Engineer: The target is a 4Fe-4S dicluster domain-containing protein from Gemmiger.

Target sequence: MLANAPAHAYRGQCTYCGHCKPCVANLDISMINKFYDLATMQPEVPATVQSHYELLEKTASACIDCHACESRCPFGVKIAERMKKTAELFGC

Starting minibinder sequence: SVRYLLERMKEAKRVPVELLSKEELYNHGDYVLELLMAAKMMARTEEDRRMVEEMTRLAKEIERMIERVLKAQHP

Co-folded model of the target and the binder:
């Protein structure tokens, strides 16, 4: 993924650029989005990805649904929705 | 190119994962899946898609190797 990709080429797609910072709940949104994308390339979540994700200080379930990050995303990612999906996928 | 990414994954398969630390094992698994994700995004031709299929098989093999080592050495 290209962190500085043109916004029109990657609409709705996280490029892990970090422009969503800061998160008041201290989620590392770029990293969480990467784990989600890596985990969903195959029918089953790889065990290594599951275990690595669980080591995060703040997992997606810590999202407070404030949407502040979405105003800063140059690619229009629905970040709060992604955090909910990620929490459902990994169980945390 | 997809061929470039396939070659990187073949090299990744040769890494002796039993010699890696726990952190290195997780990072190696992430790296392999990042290669696959990039290849899926850039694939355009039927040849590209065949290489993505090979990369998918390699990624699963590498993930199984890493999982075995994590279980044996880092329970």
């Amino acid at each position: 993924m290209l962190a500085n990709a043109p916004a029109h080429a990657y609409r709705g797609q996280c490029t892990y650029c970090g422009h969503c910072k800061p998160c008041v709940a201290n989620l590392d949104i770029s990293m969480i989005n990467k784990f989600y994308d890596l985990a969903t390339m195959q029918p089953e979540v790889p065990a290594t990805v599951q275990s690595h994700y669980e080591l995060l200080e703040k997992t997606a379930s810590a999202c407070i649904d404030c949407h502040a990050c979405e105003s800063r995303c140059p690619f229009g990612v629905k970040i709060a929705e992604r955090m909910k999906k990620t929490a459902e996928l990994f169980g945390c | 190119s997809v061929r470039y990414l396939l070659e990187r994954m073949k090299e990744a398969k040769r890494v002796p994962v039993e010699l890696l630390s726990k952190e290195e094992l997780y990072n190696h698994g992430d790296y392999v899946l990042e290669l696959l994700m990039a290849a899926k995004m850039m694939a355009r031709t039927e040849e590209d898609r065949r290489m993505v299929e090979e990369m998918t098989r390699l990624a699963k093999e590498i993930e199984r190797m890493i999982e075995r080592v994590l279980k044996a050495q880092h329970p």

Analyst: All structures here are computed rather than measured, so every effect on binding is a prediction.

Engineer: The first candidate combines L36→F and E63→K. In the binder, L36 on helix 2 rests against target M41, while E63 on helix 3 touches and hydrogen-bonds to target T48. Does it bind better with these changes?

Analyst: No, predicted binding is far worse, with no reliable bound arrangement. Reversing the charge beside target T48 may be responsible, or the phenylalanine may crowd target M41; this pair cannot separate the two.

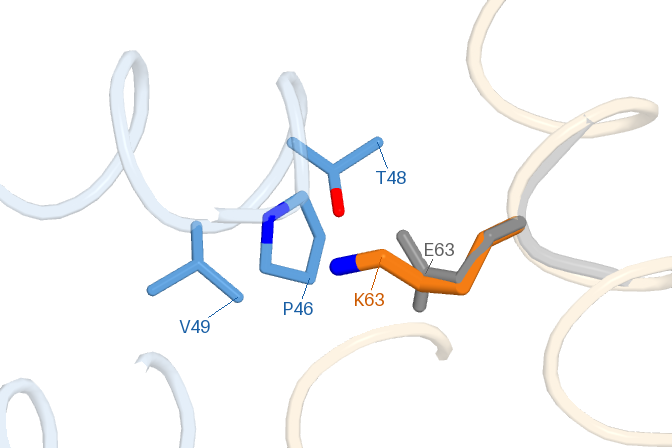
E63→K is overlaid on the parent pose near target P46, T48 and V49, with the old side chain gray, the new one orange and target residues blue. Dashes in these pictures mark polar contacts in a single prediction; some don't hold up in repeat predictions, and the text doesn't count them.

Engineer: Binder D30, on helix 2, hydrogen-bonds to target H52. Would D30→L make the binder better?

Analyst: Probably not; it looks worse, and its placement becomes uncertain. Leucine is similar in size, but its side chain cannot hydrogen-bond, which likely leaves the histidine without a partner.

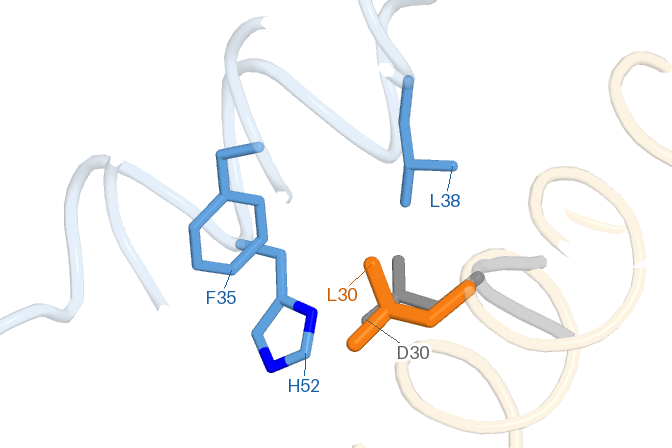
D30→L is overlaid on the parent pose near target F35, L38 and H52.

Engineer: Does E63→H, replacing the binder's hydrogen-bond partner for target T48, hurt binding?

Analyst: Yes, it hurts predicted binding badly, and no convincing complex forms. Histidine can hydrogen-bond, but its mostly neutral ring is probably a poor substitute for a negatively charged carboxylate.

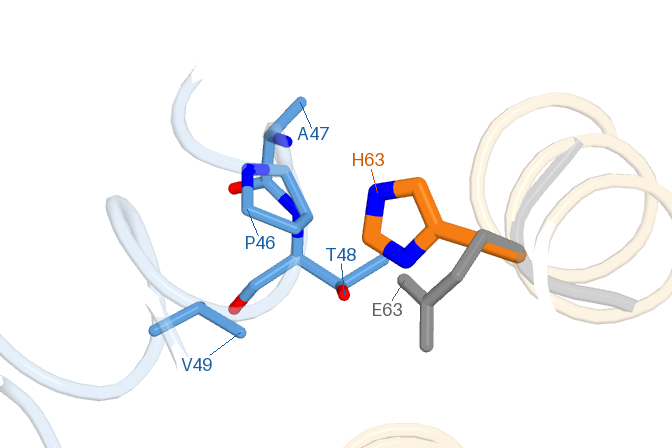
E63→H is overlaid on the parent pose beside target P46, A47, T48 and V49.

Engineer: On binder helix 3, K60 lies against target Q42 and E63 against target T48. Could K60→S with E63→A boost affinity?

Analyst: No, the pair is expected to reduce binding sharply, and the binder has no clear seat. Both side chains get shorter and may no longer reach their partners, though neither can be blamed individually.

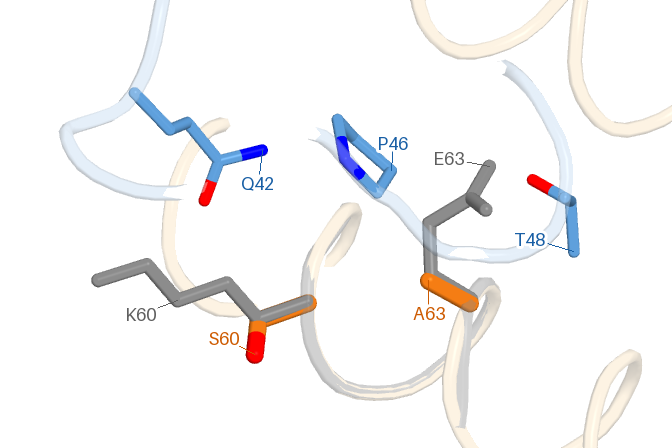
K60→S and E63→A are overlaid on the parent pose near target Q42, P46 and T48.

Engineer: Binder E34, on helix 2, forms a salt bridge with target K34 and touches target L38. Would the E34→K candidate bind more weakly than the parent sequence, or more strongly?

Analyst: Much more weakly, by prediction, with no trustworthy pose. The change puts a positive charge opposite the target's lysine, presumably turning attraction into repulsion.

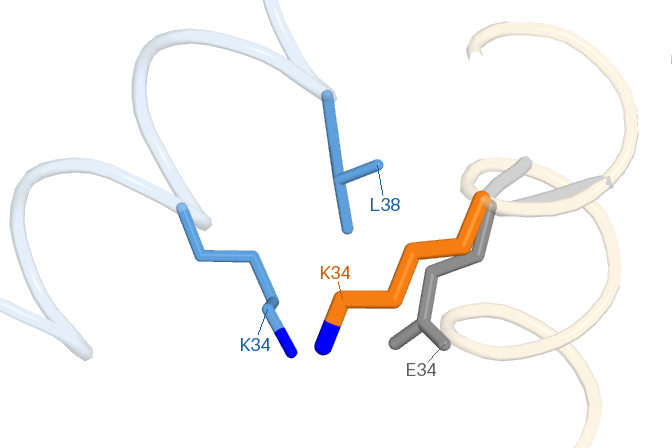
E34→K is overlaid on the parent pose facing target K34 and L38.

Engineer: Does the binder do better with K60→E, at the position touching target Q42?

Analyst: No, it is predicted to do far worse, and its docking is unresolved. Glutamine is uncharged, so that contact alone doesn't explain the loss. A new acid one turn from binder E63 might upset the local charge balance.

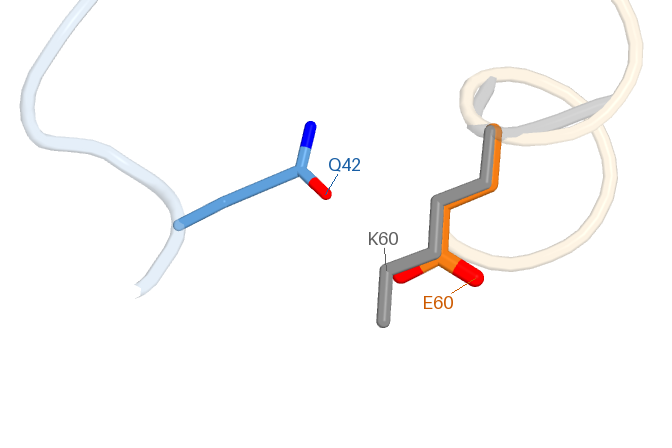
K60→E is overlaid on the parent pose beside target Q42.

Engineer: Would E63→T, where the glutamate bonds to target T48, improve the binder?

Analyst: Probably not; it looks far worse, with no dependable fit. Threonine offers a hydroxyl but no charge. Lysine, histidine and alanine also lack the acid, suggesting that it matters more than polarity alone.

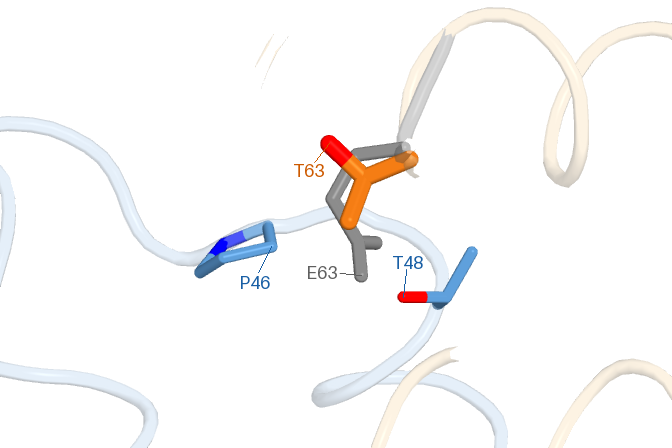
E63→T is overlaid on the parent pose near target P46 and T48.

Engineer: Binder M37, on helix 2, nestles among target Y16, L38 and M41. Does M37→K hurt binding?

Analyst: Yes, modelled binding suffers greatly, and the complex is poorly defined. Lysine is long and flexible like methionine, but burying its charge in this greasy patch is probably costly.

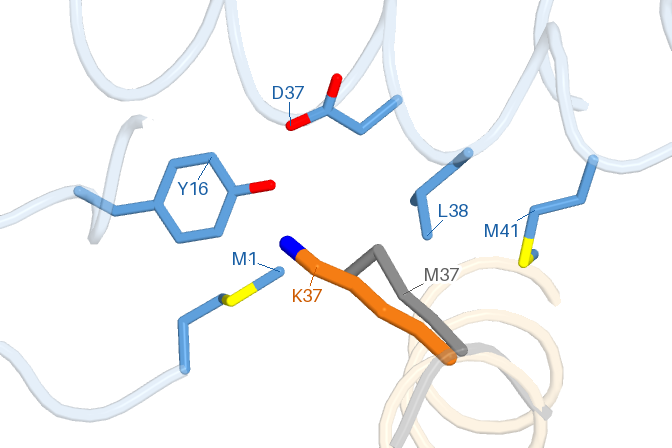
M37→K is overlaid on the parent pose among target M1, Y16, D37, L38 and M41.

Engineer: Could M37→V boost affinity at that same patch of target Y16, L38 and M41?

Analyst: No, it is predicted to reduce binding, again without a settled pose. Valine is hydrophobic but short, branched and less suited to helices. The position seems to need reach as well as a nonpolar surface.

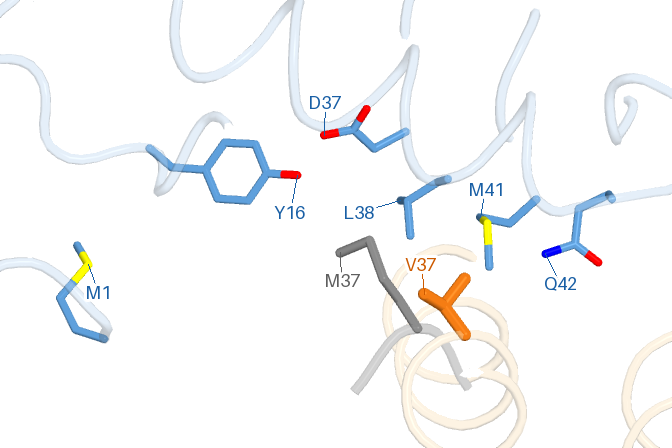
M37→V is shown with target M1, Y16, D37, L38, M41 and Q42.

Engineer: Binder Y26, on helix 2, lies across target S51, H52 and L55. Would the Y26→R candidate be weaker or stronger than the parent sequence?

Analyst: Far weaker, according to the prediction, and its contacts can't be assigned. Arginine probably cannot replace the broad aromatic face that suits the target's histidine and leucine.

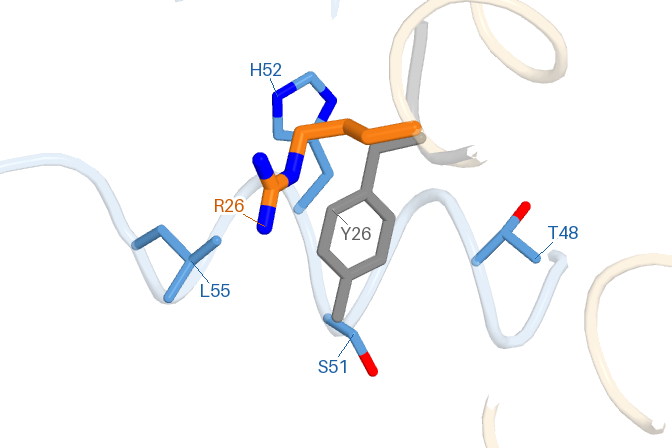
Y26→R is overlaid on the parent pose near target T48, S51, H52 and L55.

Engineer: Binder L33, on helix 2, touches target L38 and M41. Does the binder bind better with L33→W?

Analyst: Yes, predicted binding is far better, and this becomes the parent sequence. The tryptophan meets target Q42, P46 and V49. Binder M37 adds a contact with target D37, and binder E63 gains hydrogen bonds to the backbone of target A47 and T48. The large ring likely fills space where the target's loop meets a helix, helping both binder helices settle.

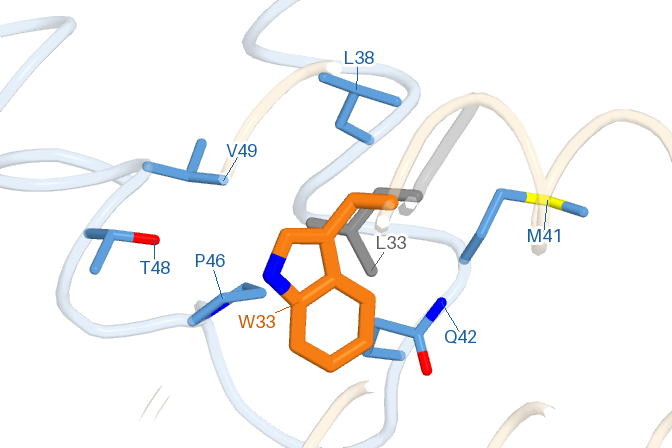
L33→W is shown with target L38, M41, Q42, P46, T48 and V49.

Engineer: Binder G29, on helix 2, only grazes target T48. Binder E63 now rests on target P46 and A47 while making those backbone bonds. Would G29→N with E63→Y make the binder better?

Analyst: Probably not; it looks far worse, with no credible bound position. Tyrosine removes the carboxylate, and asparagine may crowd a spot that glycine leaves open. Either could account for it.

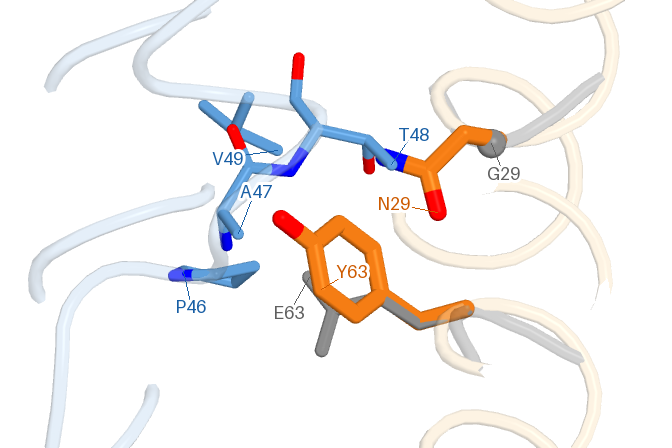
G29→N and E63→Y are overlaid on the parent pose near target P46, A47, T48 and V49.

Engineer: Binder W33 contacts target Q42, P46 and V49, and I66, on binder helix 3, leans on target T48. Does W33→F with I66→N hurt binding?

Analyst: Yes, expected binding falls steeply. Phenylalanine reaches the same residues, but asparagine scarcely reaches target T48, and binder E63 loses its bond to that residue's backbone. The smaller ring, the lost isoleucine packing or both may loosen the fit.

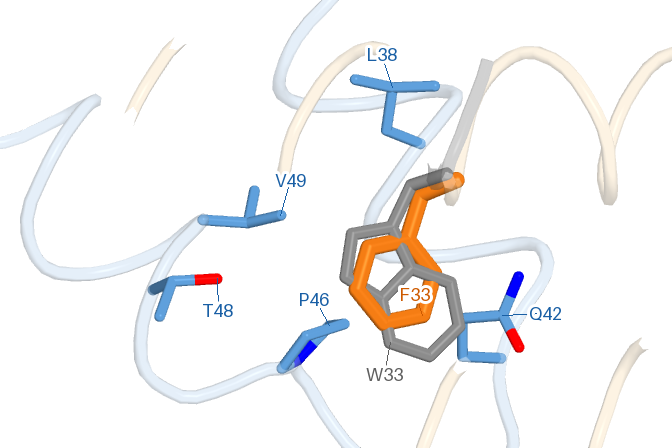
W33→F is shown with target L38, Q42, P46, T48 and V49.

Engineer: Could I66→R, replacing the binder's isoleucine against target T48, boost affinity?

Analyst: No, it greatly reduces computed binding and leaves the pose in doubt. A compact nonpolar side chain probably suits the threonine's methyl group better than a long charged one, which also fits the asparagine candidate.

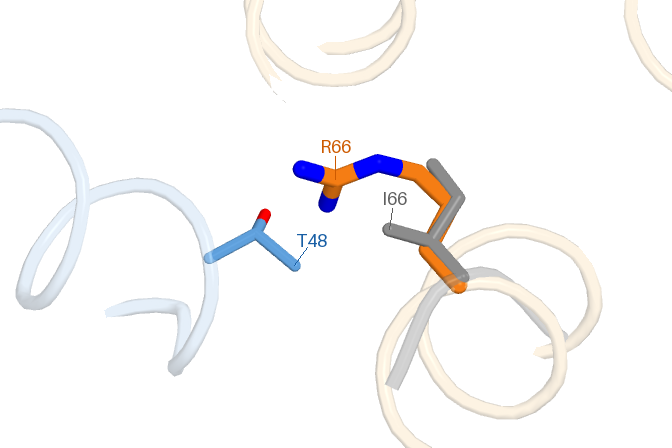
I66→R is overlaid on the parent pose beside target T48.

Engineer: Binder E67, on helix 3, touches target A47. Would the E67→M candidate bind more weakly or more strongly than the parent sequence?

Analyst: Probably neither; the predictions are roughly equal, so the parent sequence stays. Methionine touches target A47 and T48, and binder W33 gains a hydrogen bond to target T48, but binder E63 loses its bond to that residue's backbone. The gains and loss may cancel.

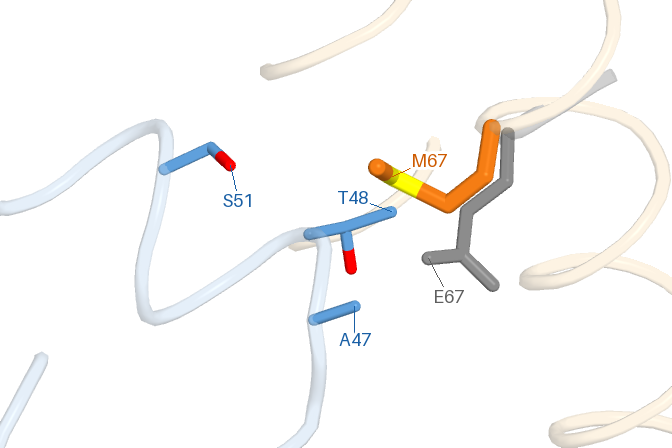
E67→M is shown with target A47, T48 and S51.

Engineer: In the parent sequence, E63 bonds to the backbone of target A47 and T48, and E67 touches target A47. Does the binder bind better with E63→D and E67→M together?

Analyst: Yes, it is predicted to bind better, and both changes join the parent sequence. Aspartate keeps the backbone bonds and also touches and hydrogen-bonds to the side chain of target T48. Binder M67 covers target A47 and T48, and binder W33 picks up target M41.

Since E67→M alone is level, the aspartate appears to make the difference, though it may need the methionine alongside. A shorter acid plausibly fits more snugly at the start of the target helix, where exposed backbone NH groups favor a negative charge.

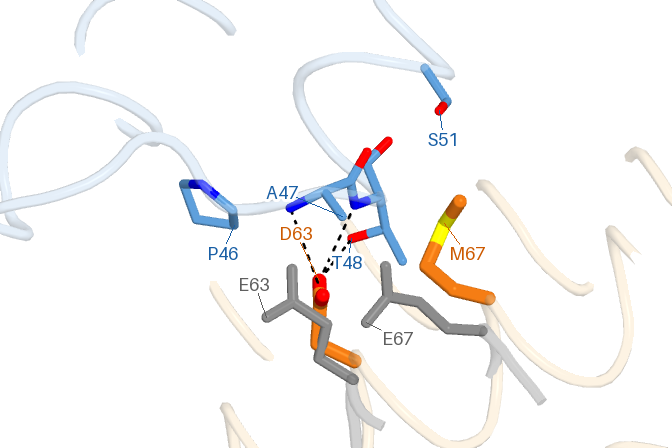
E63→D and E67→M are shown with target P46, A47, T48 and S51.

Engineer: Binder A38, on helix 2, just brushes target M1. Would A38→G make the binder better?

Analyst: Probably not; it looks unchanged and isn't kept. Glycine makes no lasting contact, suggesting a peripheral position. The salt bridge from binder E34 to target K34 also disappears, so losing that bridge may cost less than reversing its charge.

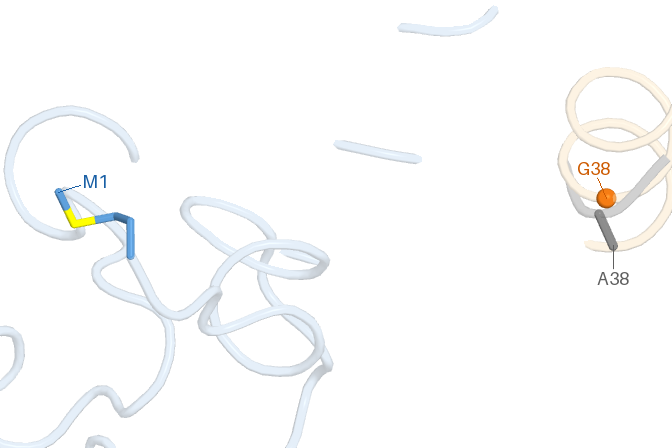
A38→G is shown beside target M1.

Engineer: Which design comes out best overall?

Analyst: The one carrying L33→W, E63→D and E67→M. It is predicted to bind far better than the starting sequence, with a confidently modelled interface.

Its sequence is: SVRYLLERMKEAKRVPVELLSKEELYNHGDYVWELLMAAKMMARTEEDRRMVEEMTRLAKEIDRMIMRVLKAQHP

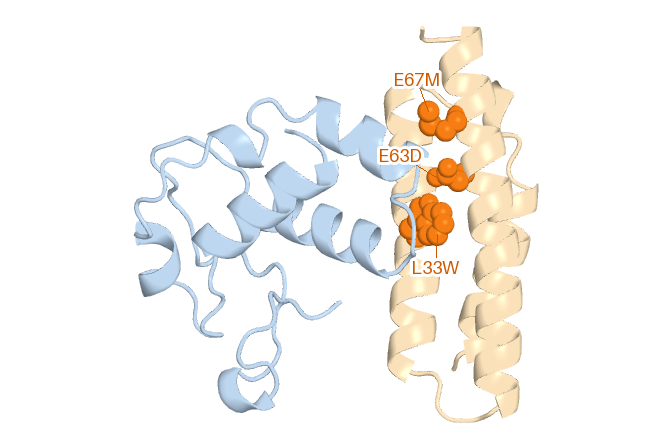
The whole final complex shows the target in pale blue and the binder in pale orange, with side chains that differ from the start as orange spheres.

Engineer: What does this target want from a binder?

Analyst: On binder helix 2, the predictions favor tryptophan at 33 against target M41, Q42, P46 and V49, a long nonpolar side chain at 37 against target L38 and M41, and an aromatic at 26 across target S51, H52 and L55. Acids at binder 30 and 34 pair with target H52 and K34, respectively. Binder L36 and K40 also hold target M41, and the binder's own M41 touches target L2, though no candidate isolates their contributions.

On binder helix 3, they favor an acid at 63 facing the backbone of target A47 and T48, ideally aspartate with methionine at 67. They also favor keeping isoleucine at 66 against target T48 and lysine at 60.

They argue against removing the binder's acid at 30 or 63, placing positive charge at 26, 34, 37 or 66, making 60 acidic, or shrinking the hydrophobic side chains at 33 and 37.